Q: What is the target?

A: Shikimate kinase from Balneolaceae, possibly just one domain of it. The binder, a 92-residue minibinder, sits against a patch of helices, loops and a strand. All structures and binding effects here are predictions from computer models, not measurements.

Q: The target sequence is: MNVNIKPIKQAVFLCGMMGSGKTTVGKELAKLLNVSFHDLDRLIEQRTGNSIPEIFKTEGEEAFRKIERETILDVTASLSGVIALGGGSLQNQHLTDHIKLNGWLVFIQTPIDDIAERLHRKDGRPMIAENSAEKSDLFDKISSLMEQRIPYYSQAHLTIKTGDLTPPKIAAVIVDKLAFYEQRHRS

The starting binder is: MEELRRELRELMKDEPKSLRELFENIEELLREAAAGGVSFDEDDRMTLIFLARAKLKELVKNKEISYEKAAKALRIFEKILEAYAEEAEERQ

A model of the two together, with the target as the first chain:
């Protein structure tokens, strides 16, 4: 059995909703490829010296989105490896085109129900005892965000439906697909 | 499909001959495959996208085409490939 994974030379960008598993899959993917892993939200916090909630509170969403765009442009110019994007990082067609020209874009597609459950149990306990009104409100918010974002997520070079797959298995599928594509065009 | 082809040709009108030839050759192969009933799956589509992107990135690096035009060309080409995949699927 061949356990060696051929390197992928292009940067790999992961997109998907918060709670989709991008960070966990991204770390496993970087491990398999023996490359660095970067989380865009962490990079933003490092560059600004502020947490993302703090930026939203003091400067608002528009300011955050500007910082995010600038960080993405710098990342595509200076970093390689695996980059996990924020849930709303694909803000418009121009930025989506930019990322896709500079690397592989992979959509980690997790069902909305699973995302809602993961966000609801962020600290290991439900914030609500499955109260239908509060749970419905969370689902509506997640669904609305997905509807806004799916036109860009769906433009990814590769979409992985997570289902019951573990992060290491998801990462292995990504490696297999992308290495195959990069290897085919080499004579 | 004809609208997308027209958009790509107009976008590439004044660009390097090697780039126009790449897209023309790929489109010719797709047309021949469609006429012969050859299947065109997602792996084929992704392979062609990767080839086009590699060429576009080379030309941008060499300053032979603008970054913005290269990004737009790749997006239009991806839509063309999707249209070919849909036509092949409908013939099943």
């Amino acid at each position: 059995m061949n356990v060696n994974i051929k390197p992928i030379k292009q940067a790999v960008f992961l997109c998907g909703m918060m709670g989709s598993g991008k960070t966990t899959v991204g770390k496993e993917l970087a491990k398999l490829l023996n490359v660095s892993f970067h989380d865009l939200d962490r990079l933003i916090e490092q560059r600004t010296g502020n947490s993302i909630p703090e930026i939203f509170k003091t400067e608002g969403e528009e300011a955050f989105r500007k910082i995010e765009r600038e960080t993405i442009l710098d990342v595509t110019a200076s970093l390689s490896g695996v980059i996990a994007l924020g849930g709303g990082s694909l803000q418009n067609q121009h930025l989506t085109d930019h990322i896709k020209l500079n690397g592989w874009l992979v959509f980690i597609q997790t069902p909305i129900d699973d995302i809602a459950e993961r966000l609801h149990r962020k600290d290991g306990r439900p914030m609500i005892a499955e109260n239908s009104a509060e749970k419905s409100d969370l689902f509506d918010k997640i669904s609305s965000l997905m509807e806004q974002r799916i036109p860009y997520y769906s433009q990814a070079h590769l979409t992985i439906k997570t289902g019951d797959l573990t992060p290491p298995k998801i990462a292995a599928v990504i490696v297999d697909k992308l290495a195959f594509y990069e290897q085919r065009h080499r004579s | 499909m004809e609208e997308l082809r027209r958009e790509l040709r107009e976008l590439m009108k004044d660009e390097p001959k090697s780039l126009r030839e790449l897209f023309e050759n790929i489109e010719e192969l797709l047309r021949e495959a469609a006429a012969g009933g050859v299947s065109f799956d997602e792996d084929d589509r992704m392979t062609l996208i990767f080839l086009a992107r590699a060429k576009l990135k080379e030309l941008v690096k060499n300053k032979e085409i603008s970054y913005e035009k290269a990004a737009k060309a790749l997006r239009i080409f991806e839509k063309i490939l999707e249209a070919y995949a849909e036509e092949a699927e409908e013939r099943q």

Mutations are always in the binder, and the residues they contact are the target's. Round one is M46N, in helix 3, where Met46 rests against His157 and Tyr181. What happens?

A: It is predicted to bind much more tightly and becomes the current lead. Asn46 keeps both contacts, reaches Trp104, and hydrogen-bonds to Tyr181 and the His157 backbone. Its amide probably satisfies polar groups that methionine cannot.

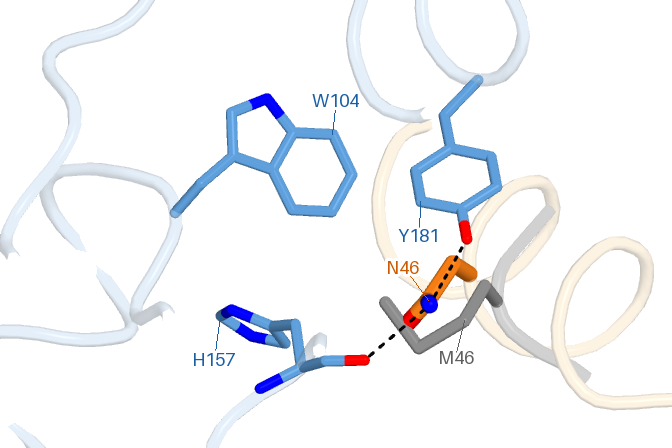
M46N with target Trp104, His157 and Tyr181, showing the old side chain in gray, the new in orange and target residues in blue. Here and below, any dashes link polar atoms that lie close in one sampled model; the discussion ignores those that don't recur across predictions.

Q: What about E78K, in helix 4? Glu78 forms a salt bridge with Lys100 and a hydrogen bond with His157.

A: It comes out far behind the current lead in the prediction, with no reliable placement on the target. A positive charge beside Lys100 probably turns attraction into repulsion.

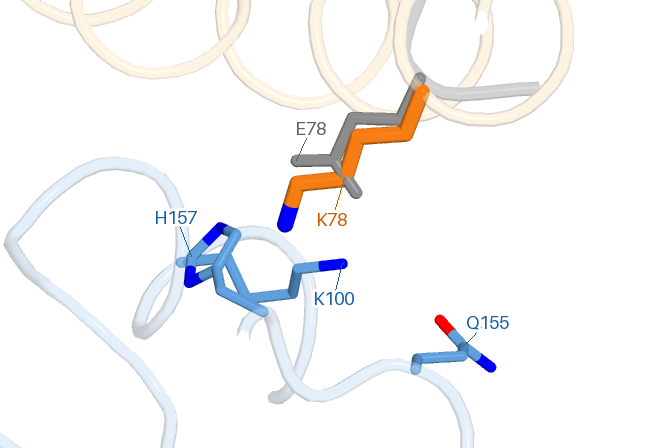
E78K overlaid on the earlier pose, with target Lys100, Gln155 and His157.

Q: Next is N46G+R53L+K57D. Asn46 has the contacts just described. Arg53 hydrogen-bonds to Gln10 and the backbone of Lys100 and Gly103, and lies against Leu101 and Trp104. Lys57 touches Leu101.

A: Predicted binding is much weaker, and no convincing pose emerges. Losing the hydrogen bonds of both Asn46 and Arg53 is a plausible cause, though the mutations' effects cannot be separated.

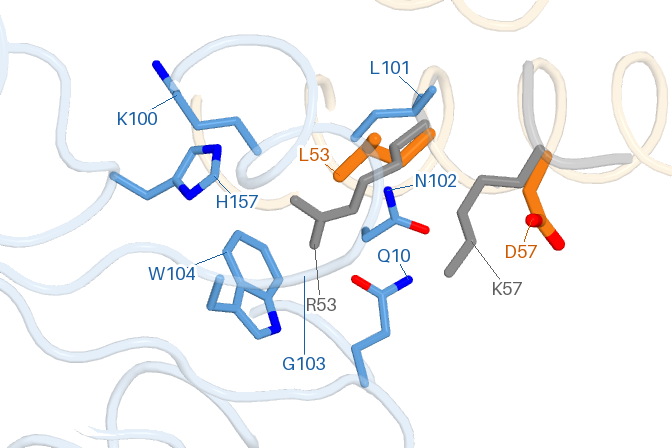
R53L and K57D overlaid on the earlier pose, with target residues including Gln10, Lys100, Leu101 and Gly103.

Q: And I49F+K57M? Ile49 leans on His157, and Lys57 on Leu101.

A: This pair is predicted to bind more weakly. Phe49 adds Lys100 and Met57 keeps Leu101, but the binder's Asn46 and Arg53 lose Trp104. The bulky ring may push its neighbors out of position.

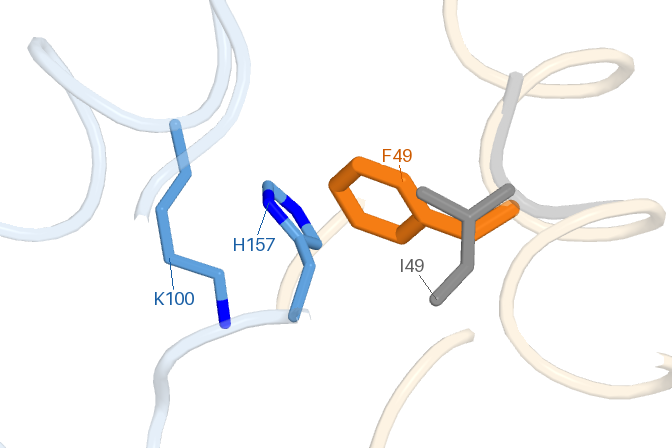
I49F with target Lys100 and His157.

Q: How does F50H+E78F fare? Phe50 touches Gln10, Trp104 and Glu182, while Glu78 pairs with Lys100 and His157.

A: It comes out ahead in the prediction and is the new lead. His50 retains Trp104 and Glu182, Phe78 rests on His157, and the binder's Arg45 gains a hydrogen bond to the His157 backbone, although Arg53 loses its bond to Gln10. Histidine may suit the partly polar surroundings, and ring packing may offset the lost salt bridge, but neither mutation is isolated.

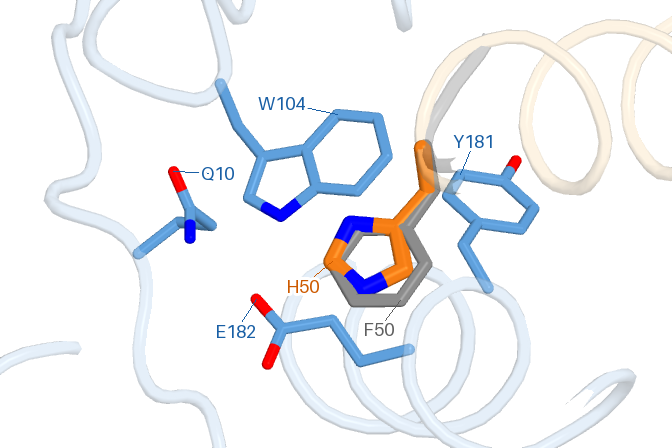
F50H with target Gln10, Trp104, Tyr181 and Glu182.

Q: Now D43N+A71E. Asp43 has a salt bridge to Lys177, a hydrogen bond to Tyr181 and contact with Phe180. Ala71 touches Asp97.

A: The prediction puts it behind. Asn43 trades the salt bridge for a hydrogen bond and loses the bond to Tyr181. Glu71 bonds to His94 and His98, while the binder's Tyr67 loses its His98 bond. The missing charge pair, or an acid beside Asp97, could be responsible.

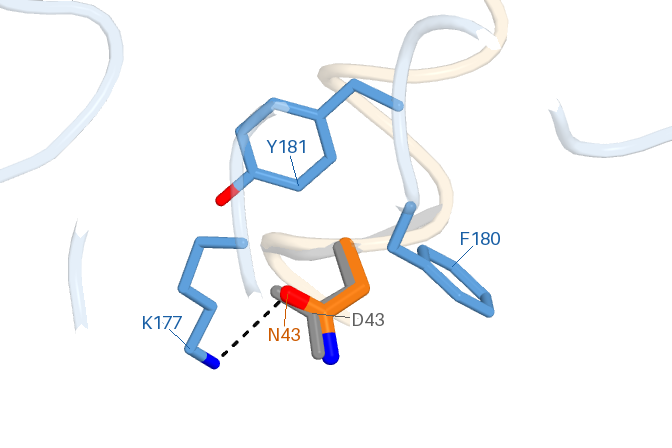
D43N with target Lys177, Phe180 and Tyr181.

Q: What does E2D do? Glu2, in helix 1, has no lasting contact with the target.

A: Predicted binding is essentially unchanged, so the current lead stays. Asp2 also lies outside the interface.

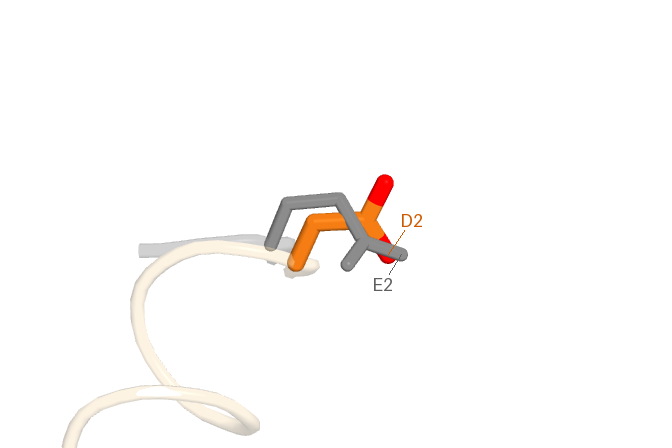
E2D, with no target residue near enough to show.

Q: Then E42R+L74H+E82I? Glu42 grazes His157, Leu158 and Thr159, Leu74 sits on Leu101, and Glu82 makes no consistent contact.

A: It is predicted to bind much more weakly. Arg42 and Ile82 make no stable contacts, His74 touches Lys100 and Leu101, and the binder's Arg53 loses packing against Gln10 and Gly103. A polar ring may fit poorly beside hydrophobic Leu101.

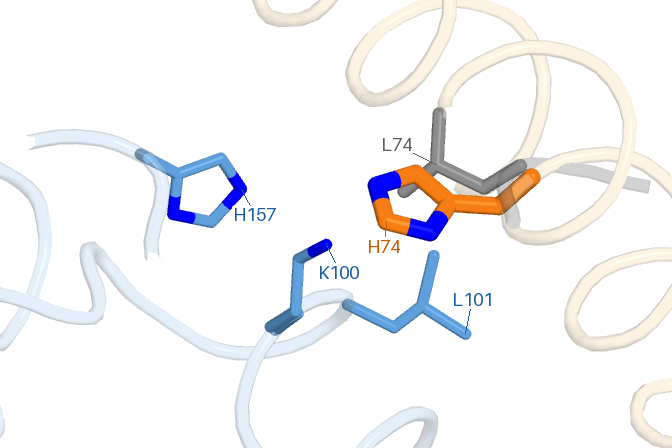
L74H with target Lys100, Leu101 and His157.

Q: What about E15G+T47V+A71L? Glu15 is in a loop off the interface, Thr47 brushes Phe180 and Tyr181, and Ala71 touches Asp97.

A: This variant comes out ahead in the prediction and takes over as lead. Val47 settles against both aromatic rings, and Leu71 spans His94, Asp97 and Leu101. The binder's Glu68 gains a hydrogen bond to His94, and Phe78 reaches Lys100. Gly15 remains uninvolved, so fuller nonpolar packing is the likely explanation, though the credit cannot be divided.

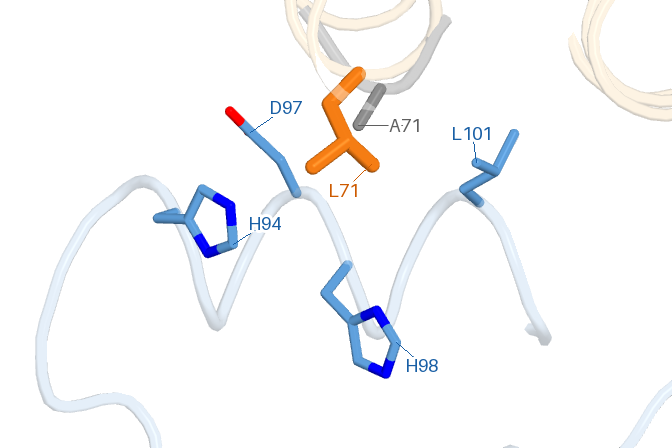
A71L with target His94, Asp97, His98 and Leu101.

Q: And E24R+I49V? Glu24, in helix 2, has no persistent contact, and Ile49 now only skims His157.

A: The prediction is about level, and the current lead is kept. Arg24 stays off the interface and Val49 still skims His157, so both seem peripheral here.

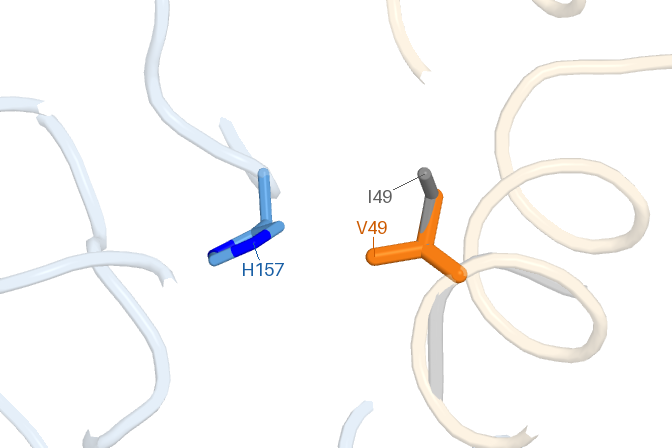
I49V with target His157.

Q: Next is F78L. Phe78 lies against Lys100 and His157.

A: It falls far behind in the prediction. Leu78 holds no contact and the binder shifts, losing Asp43's packing against Lys177 and Phe180 and Arg45's bond to His157. This single mutation suggests that hydrophobicity alone is not enough here, and that the flat ring helps seat the binder.

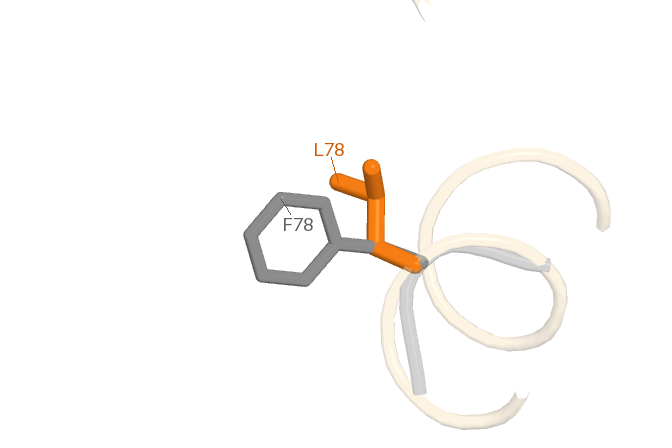
F78L with the old binder overlaid on the new pose and no target residue near enough to show.

Q: How about D44N+K57R+Y67E? Asp44 has no regular partner and Lys57 touches Leu101. Tyr67 hydrogen-bonds to His98 and Asn102 and lies against His98 and Leu101.

A: Much weaker binding is predicted, without a dependable pose. Swapping the tyrosine ring for a charge beside Leu101 is a likely cause, but the other mutations may contribute.

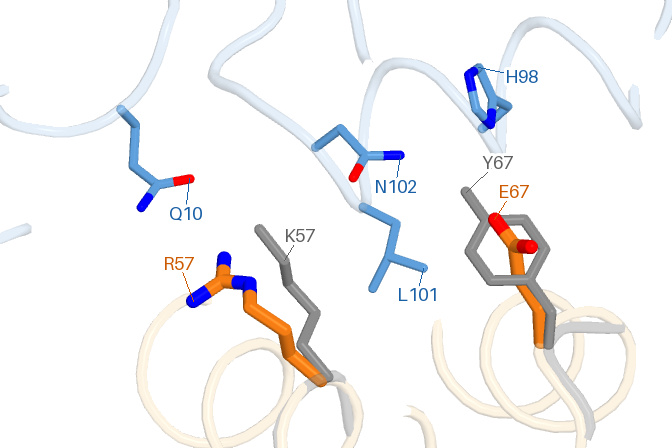
Y67E and K57R overlaid on the earlier pose, with target Gln10, His98, Leu101 and Asn102.

Q: What of R53Y+R75E+E82H? Arg53 bonds to the Lys100 and Gly103 backbone amid Gln10, Leu101 and Trp104. Arg75 touches Gln93 and forms a salt bridge with Asp97. Glu82 grazes Ser154.

A: The prediction leaves it far behind, with its placement uncertain. Tyrosine probably cannot reproduce arginine's backbone bonds, and Glu75 may be repelled by Asp97.

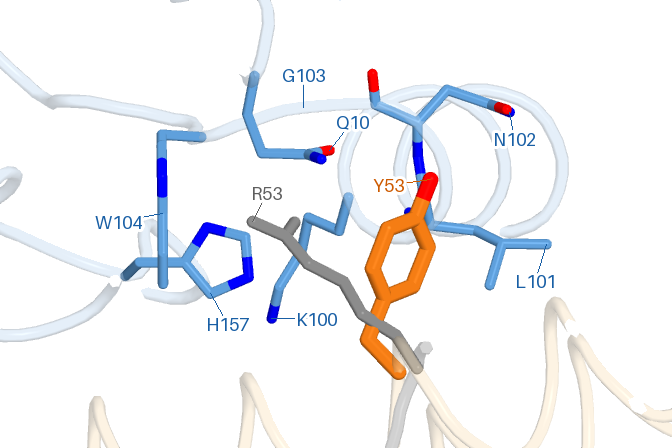
R53Y overlaid on the earlier pose, with target residues including Lys100, Leu101, Gly103 and Trp104.

Q: Now D43L+Y67F+F78W. Asp43 bonds to Lys177 and Tyr181, Tyr67 bonds to His98 and Asn102, and Phe78 touches Lys100 and His157.

A: It is predicted to bind far more weakly. Leu43 keeps only packing against Tyr181, Phe67 retains its packing but has no hydroxyl for hydrogen bonds, and Trp78 meets Gln155 instead of its old partners. Lost polar bonds and an oversized ring could each play a part.

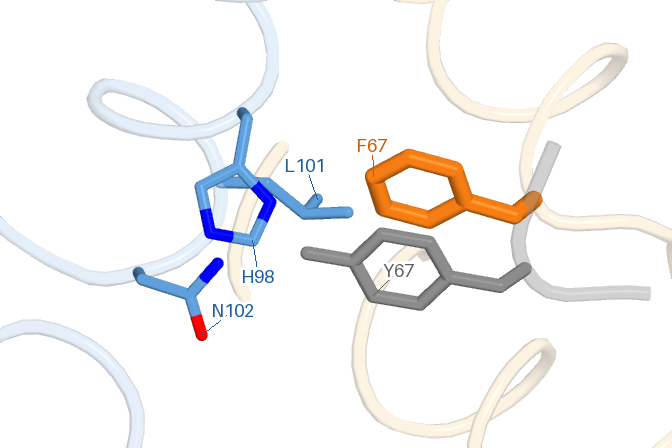
Y67F with target His98, Leu101 and Asn102.

Q: And R75H alone? Arg75 touches Gln93 and pairs with Asp97.

A: There is little difference in the prediction, and it is not carried forward. His75 hydrogen-bonds to both residues, which apparently makes up for the salt bridge.

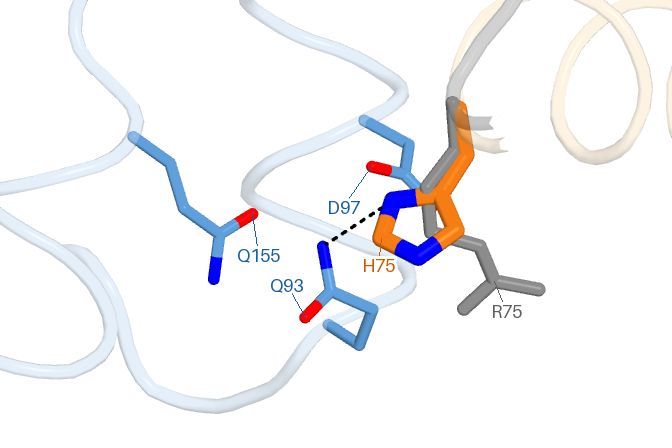
R75H with target Gln93, Asp97 and Gln155.

Q: What happens with R53P+E68T+L71N? Arg53 holds the Lys100 and Gly103 backbone, Glu68 bonds to His94, and Leu71 covers His94, Asp97 and Leu101.

A: It comes out far behind in the prediction, and no trustworthy pose is found. Proline cannot donate those hydrogen bonds and may distort helix 3, while Asn71 offers less nonpolar surface.

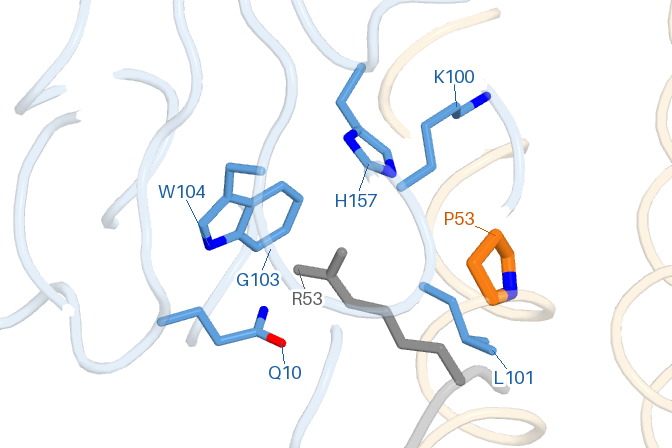
R53P overlaid on the earlier pose, with target residues including Lys100, Leu101, Gly103 and Trp104.

Q: Then E42K+D43L? Glu42 now has no stable contact, while Asp43 engages Lys177, Phe180 and Tyr181.

A: The pair is predicted to bind more weakly. Lys42 only brushes Gln183, Leu43 loses its hold on the target, and the binder's Arg45 no longer bonds to His157. Removing the acid that pairs with Lys177 is again a likely cost.

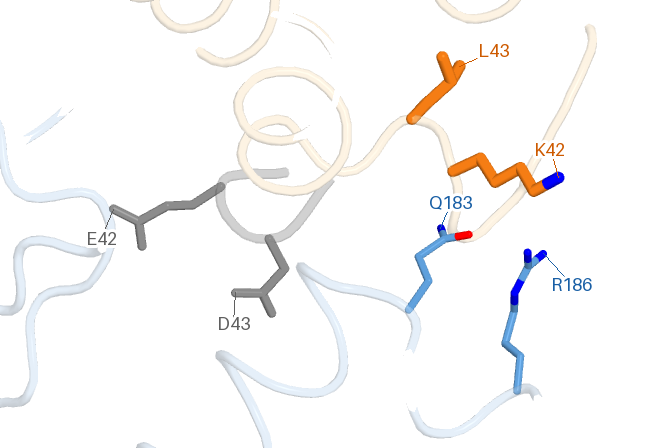
D43L and E42K with the old binder overlaid on the new pose, beside target Gln183 and Arg186.

Q: How does R53M+L74T do? Arg53 has its backbone bonds and contacts with Gln10, Leu101 and Trp104, and Leu74 rests on Leu101.

A: It comes out behind in the prediction. Met53 keeps only Leu101, Thr74 scarcely reaches Asp97 and Leu101, and the binder's Arg75 loses its salt bridge. Methionine's inability to make the backbone bonds and threonine's short reach probably loosen this region.

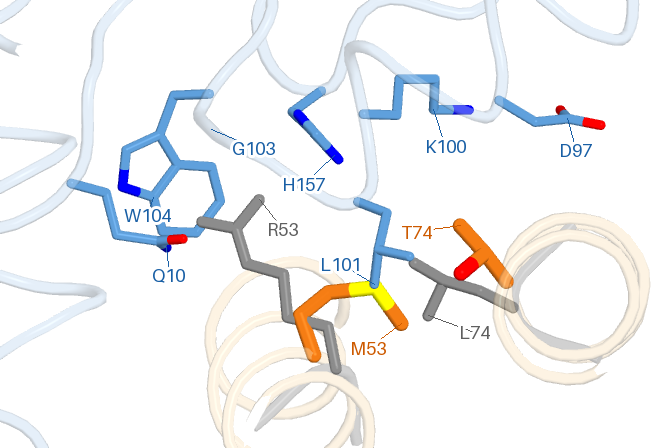
R53M and L74T with target residues including Asp97, Lys100, Leu101, Gly103 and Trp104.

Q: Which design is best overall?

A: The lead from round nine, carrying E15G+M46N+T47V+F50H+A71L+E78F. It is predicted to bind much more tightly than the start, with a confidently modelled interface.

Its sequence is: MEELRRELRELMKDGPKSLRELFENIEELLREAAAGGVSFDEDDRNVLIHLARAKLKELVKNKEISYEKALKALRIFFKILEAYAEEAEERQ

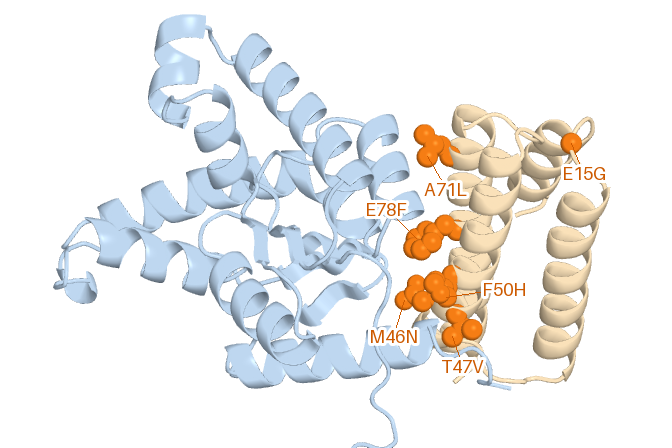
The final complex, with the target in pale blue, the binder in pale orange and side chains that differ from the start as orange spheres.

Q: What does this target want from a binder?

A: On binder helix 3, the predictions favor precise polar partners: Asp43 for the target's Lys177 and Tyr181, Asn46 for Tyr181 and the His157 backbone, and Arg53 for the Lys100 and Gly103 backbone. Val47 supplies nonpolar contact with Phe180 and Tyr181, and His50 fits beside Trp104 and Glu182.

On helix 4, they favor Tyr67, Leu71 and Leu74 around the target's Leu101, a hydrogen-bond donor such as arginine or histidine at 75 facing Asp97, and phenylalanine at 78 against Lys100 and His157.

They disfavor lysine or leucine at 78. With less certainty, since these mutations come in groups, they also disfavor replacing Asp43, Arg53 or Tyr67, adding bulk at 49, placing acids beside the target's Asp97, and putting polar residues at 74.